The target was a thiol reductase thioredoxin from Ligilactobacillus salivarius, a member of a family of proteins that reduce disulfide bonds.

Its sequence was: MYNYFRNYQYKKRIKKCEKLKEISIHQFKDLLNNEKKEFVLLGRPNCIYCRKYLPKIISSLEKNNISAYYLNVEEIPVEEGKEMFDKIKIEWLPSLIWIRSKNKVEILNTYSSSSAISLWLKGTLQLK

The starting design, a 64-residue minibinder, was: NVDYENEDDIQALVEEVARRHVEAGGKILDLPAVQDIAAELVPEEYVEVAPEVTRRALRLLESQ

Structure prediction before any mutation:
């Protein structure tokens, strides 16, 4: 099945990437509440854009030696997900975010070029 | 034929996304579900439009 194969490839890329560590919604909320200045990738296997842009995002993380967490938003109850998306202003997936302070994030436009992603990653770390 | 630089055409897309979400029995303010519908309607080469269509569809659904 076409979608099954693509979902499998997506999940394998997440698990294979040493620069990504998958976290739960509880762990993500802890990051937001404890002012952990970390990158987080929000995505889902059934999102065509998540599948399309994942290789580019992973490549940018690896080339810059930058780690991020990964949150699979399909594992979040709809109501809880809505509350989270509204709080931190997520309006699109995939989203690569930087936790700037408690419940405040910066959001990268993930359809940007690899060069733009790398510049954002490096520039954001300089503000850390 | 949709002109992705024309506001009237974009608004029609926004309304069609919202309509399909309701028709499918979808929950109001379900970002992933609404985005999937927008992804079906907005070609990949116009991907920069899809976030705006998704956001506006969510706002429209909220207002209903």
């Amino acid at each position: 099945m076409y979608n099954y194969f693509r979902n499998y490839q997506y999940k394998k890329r997440i698990k294979k990437c040493e620069k990504l560590k998958e976290i739960s919604i509880h762990q993500f909320k802890d990051l937001l509440n404890n002012e952990k200045k970390e990158f987080v990738l929000l995505g889902r296997p059934n999102c065509i854009y998540c599948r399309k842009y994942l290789p580019k995002i992973i490549s940018s993380l690896e080339k810059n030696n930058i780690s991020a967490y990964y949150l699979n938003v399909e594992e979040i109850p709809v109501e809880e997900g809505k509350e989270m998306f509204d709080k931190i202003k997520i309006e699109w997936l995939p989203s690569l975010i930087w936790i700037r302070s408690k419940n405040k994030v910066e959001i990268l436009n993930t359809y940007s070029s690899s060069s733009a992603i790398s510049l954002w990653l490096k520039g954001t770390l300089q503000l850390k | 034929n949709v002109d992705y630089e024309n506001e009237d055409d974009i608004q029609a897309l926004v309304e069609e996304v919202a309509r399909r979400h309701v028709e499918a029995g979808g929950k109001i303010l379900d970002l992933p579900a609404v985005q999937d519908i927008a992804a079906e309607l907005v070609p990949e080469e116009y991907v920069e439009v899809a976030p705006e269509v998704t956001r506006r569809a969510l706002r429209l659904l909220e207002s209903q």

The target's site combined aromatic side chains, including Y49, F85, W92 and Y111, with charged ones such as R44, K52, K82 and E91. Every structure and binding outcome here was computed, and none was measured. Each mutant was built on the best design so far, the reference, and its replacements were carried forward only if it beat that design.

The first mutant combined K27L, A39V and P43A, and its predicted binding was diminished. Originally, binder K27 had grazed target V78 and E79, A39 had rested on target Y49, and P43 had lacked a lasting partner. The mutant could not be placed reliably, so the cause stayed unclear.

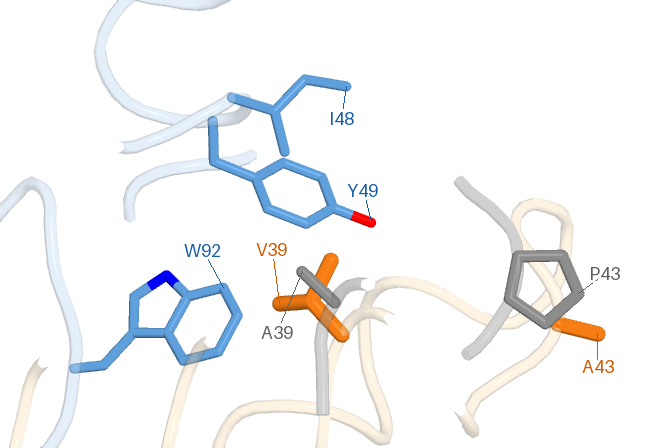
A39V and P43A are shown with target I48, Y49 and W92, with old side chains gray, new ones orange and target residues blue. Each close-up shows one of several predicted models, with close polar atoms joined by dashes; only those that persist from model to model count as bonds in the text.

With L31I, P32W and R59Y, the reference was predicted to be matched. The large tryptophan spread beyond target R44 and F85 to V73, E91, W92 and L93. However, binder I31 only brushed target I90, and binder Y59 gave up a salt bridge to target E91. Gains and losses may have cancelled.

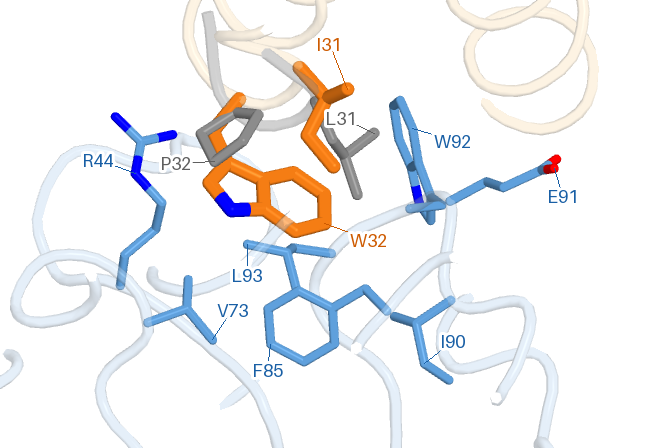
P32W and L31I are shown with target R44, F85, I90 and W92.

After E48V, the binder was expected to bind as before. Valine leaned on target Y111 as glutamate had, suggesting that this contact needed no charge.

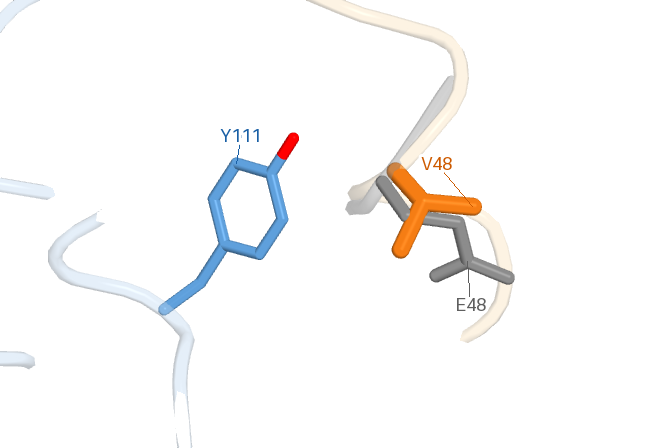
E48V is shown with target Y111.

The binder with L29Y, E48Q and R55K matched the reference in predicted binding. These positions kept their respective target partners, K82, Y111 and E91.

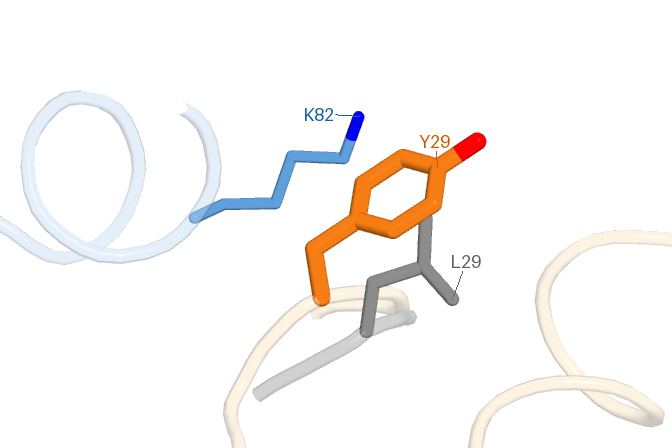
L29Y is shown with target K82.

P32S appeared to impair modelled binding severely. Proline, early in the binder's second helix, had nestled against target R44 and F85. No dependable complex emerged with serine, which perhaps offered too little surface to fill that space.

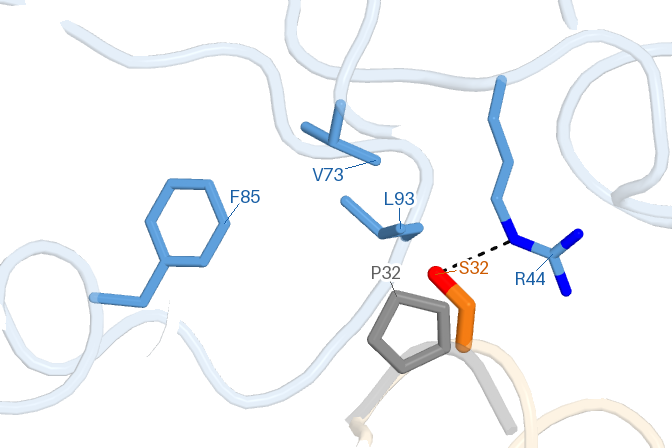
P32S is shown with target R44, V73, F85 and L93.

In mutant A50K, predicted binding was greatly diminished. This third-helix alanine had lain against target W92. The mutant's placement was uncertain, but a long, charged lysine plausibly could not fit where a methyl group had met the ring.

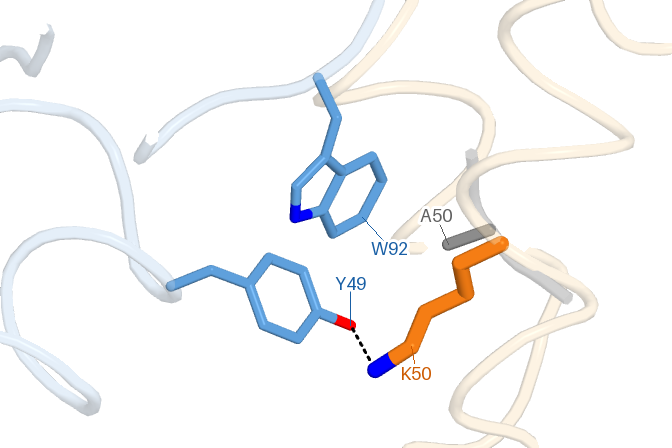
A50K is shown with target Y49 and W92.

With L29Y, A39V and R55K, the reference was outperformed in the predictions, and this mutant took its place. The loop tyrosine kept leucine's contact with target K82, added F85 and D86, and hydrogen-bonded to the backbone of I90. Valine extended alanine's reach from target Y49 to W92, while lysine stayed on target E91. Fuller packing probably helped, though no replacement could be credited alone, and each had appeared in a discarded mutant.

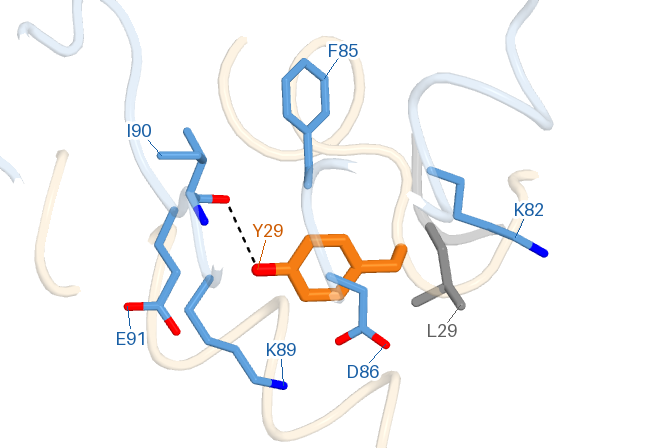
L29Y is shown with target K82, F85, D86 and I90.

After P32W, Q35M and P51Y, the binder was expected to bind more loosely. Tryptophan again covered more of the target. Methionine stayed against target W92 and L93 but lost glutamine's hydrogen bond to the L93 backbone, and tyrosine lost proline's contact with target Y111. Either loss could have mattered.

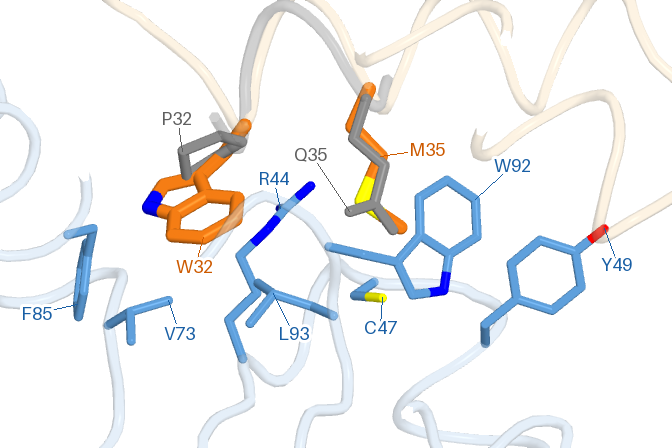
P32W and Q35M are shown with target R44, F85, W92 and L93.

The binder with V47I was predicted to underperform the reference. Valine had touched target Y111, whereas isoleucine met Y49 and W92 instead. The extra carbon may have fitted poorly among these rings, although the contacts alone did not settle it.

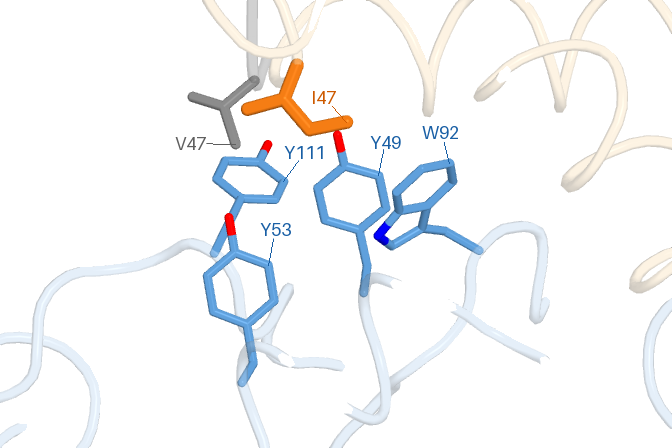
V47I is shown with target Y49, W92 and Y111.

L31K appeared to weaken computed binding sharply. Leucine had been tucked among target F85, I90, E91, W92 and L93. Lysine instead formed a salt bridge with target D86 and a hydrogen bond to the I90 backbone. These polar links apparently could not repay the lost hydrophobic packing.

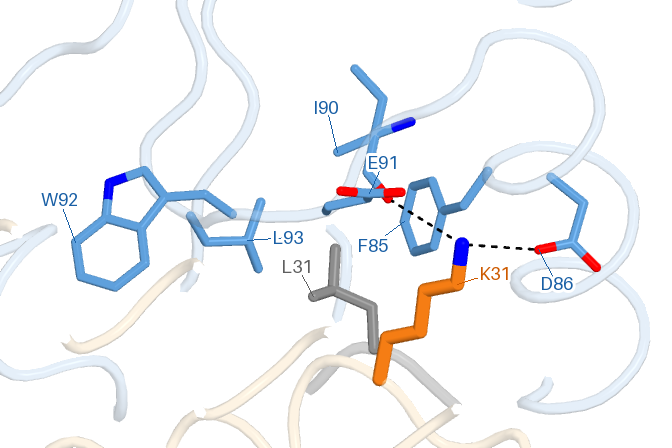
L31K is shown with target F85, D86, I90 and W92.

In mutant L31H, predicted binding was preserved. Histidine retained packing against target F85 and E91 and hydrogen-bonded to the E91 backbone. Its largely uncharged ring may have substituted for leucine better than lysine could.

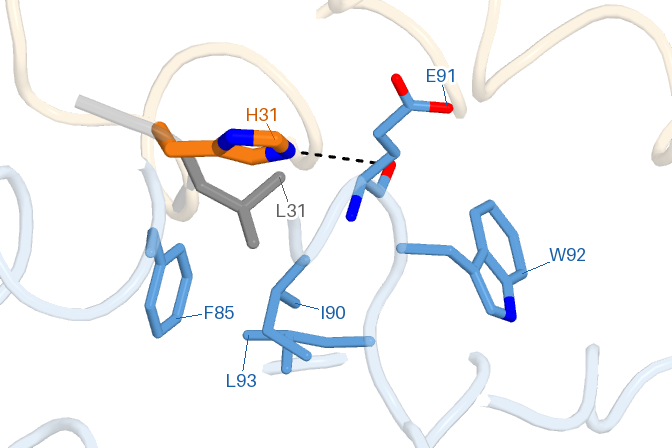
L31H is shown with target F85, E91 and W92.

With P51H, the reference was surpassed in modelled binding, and the replacement was kept. Like proline, histidine lay against target W92 and Y111, but it also hydrogen-bonded to Y111. A ring with polar nitrogens seemed well suited to this aromatic patch. Nearby, binder V47 gained contact with target W92 as binder V39 lost it.

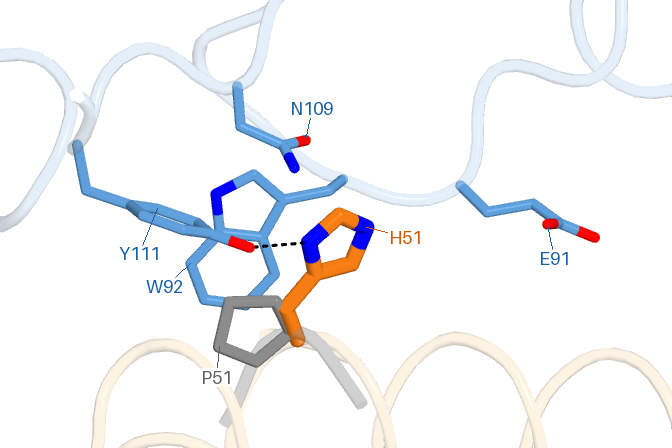
P51H is shown with target W92 and Y111.

After Q35Y, the binder was expected to bind far more loosely. Glutamine had fitted against target W92 and L93 while hydrogen-bonding to the L93 backbone. The mutant gave no trustworthy arrangement, but a rigid ring probably could not reproduce the geometry of that slender amide.

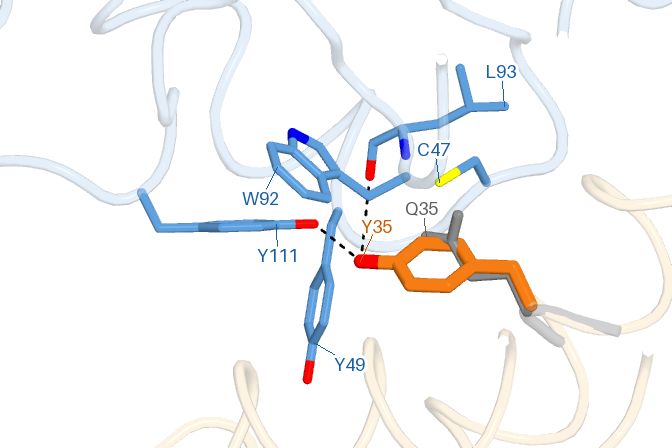
Q35Y is shown with target Y49, W92 and L93.

The binder with P32Q was predicted to match the reference. Glutamine kept proline's contact with target R44, reached V73 and E74, and hydrogen-bonded to the V73 backbone. Proline itself thus seemed dispensable, which supported the idea that serine had been too small.

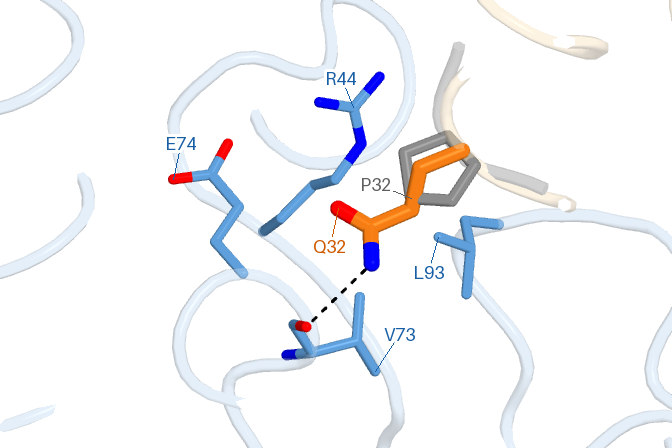
P32Q is shown with target R44, V73 and E74.

Q35F appeared to impair predicted binding heavily, and the binder's position became uncertain. Phenylalanine had no polar group to replace glutamine's hydrogen bond to target L93. Losing that bond may have been the common problem with methionine, tyrosine and phenylalanine here.

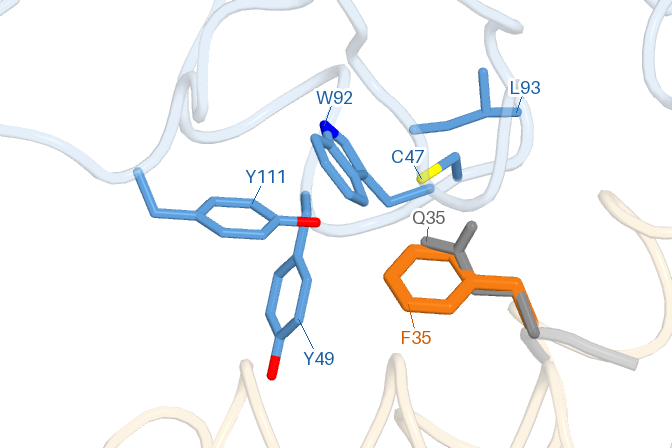
Q35F is shown with target Y49, W92 and L93.

In mutant L31M, modelled binding was preserved. Methionine kept leucine's contacts with target E91, W92 and L93 and traded I90 for F85. One flexible hydrophobic side chain seemed to serve about as well as another in this pocket.

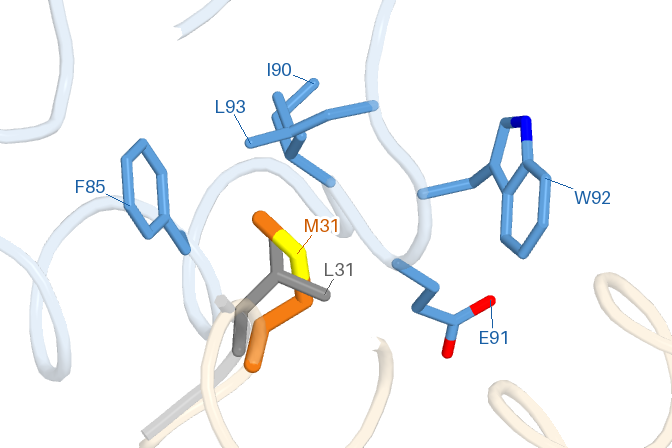
L31M is shown with target F85, I90, E91, W92 and L93.

With V39F, E48Q and H51K, the reference remained by far the better predicted binder, and the mutant yielded no reliable structure. Valine had rested on target Y49, glutamate on Y111, and histidine on W92 and Y111. Crowding by phenylalanine and loss of histidine's ring and hydrogen bond were plausible causes, but they were not tested separately.

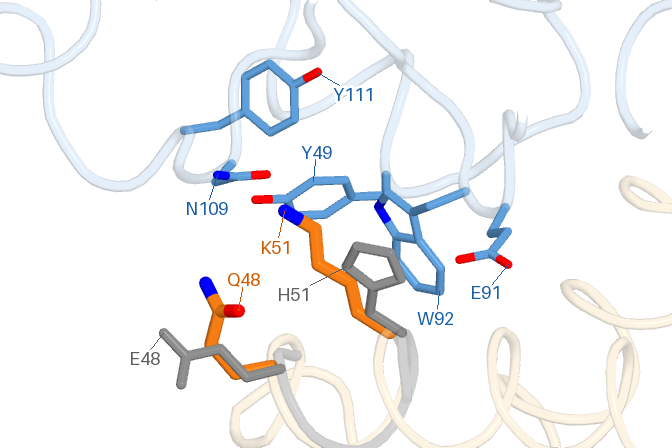
H51K and E48Q are shown with target Y49, E91, W92 and Y111.

After R59Q, the binder was expected to bind much as before. Arginine, late in the third helix, had formed a salt bridge with target E91, which glutamine only skimmed. That charge pair apparently contributed little.

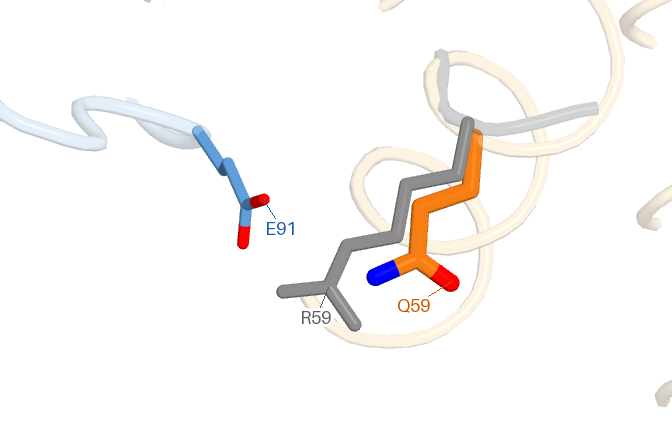
R59Q is shown with target E91.

The binder with Y29V was predicted to outbind the reference, and the replacement was kept. Tyrosine had lain against target K82 and hydrogen-bonded to the I90 backbone, whereas valine scarcely reached K82. Its neighbors gained, however: binder I28 settled onto target V78 and E79, and binder L31 onto target F85. The smaller side chain may have let the loop sit more favorably.

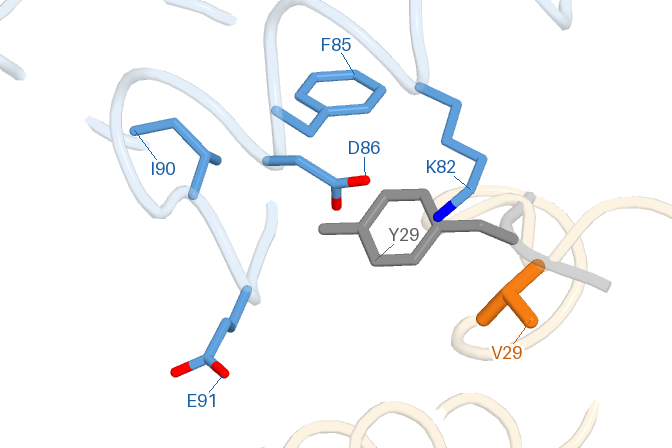
Y29V is shown with target K82, F85, D86 and I90.

That mutant was the best design overall, with far better predicted binding than the start and a confidently modelled interface. It differed from the start by L29V, A39V, P51H and R55K.

Its sequence was: NVDYENEDDIQALVEEVARRHVEAGGKIVDLPAVQDIAVELVPEEYVEVAHEVTKRALRLLESQ

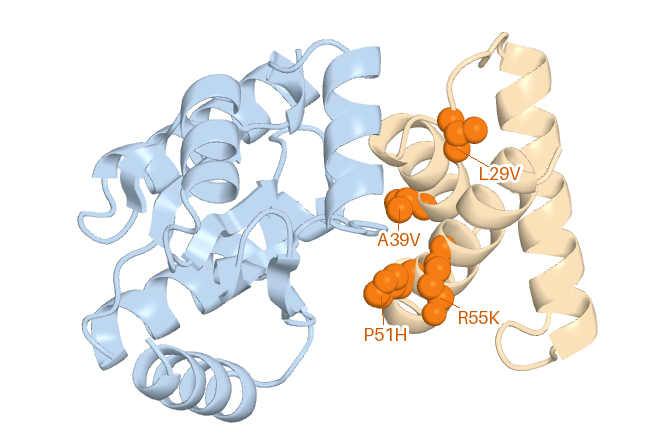
The final complex is shown with the target pale blue, the binder pale orange and the side chains that differ from the start as orange spheres.

Taken together, the predictions favored a binder whose second and third helices fitted closely around target W92. On the second helix, they favored glutamine at 35, hydrogen-bonded to the backbone of target L93, and an uncharged side chain such as leucine, methionine or histidine at 31. Position 32 seemed to need enough bulk to meet target R44, as proline and glutamine had. On the third helix, they favored a small alanine at 50 and a histidine at 51 that both packed against and hydrogen-bonded to target Y111. Compact valines suited binder positions 29, 39 and 47, while the charges at 48 and 59 were dispensable. The predictions argued against aromatic rings at 35, lysine at 31 or 50, serine at 32 and even a slightly larger side chain at 47.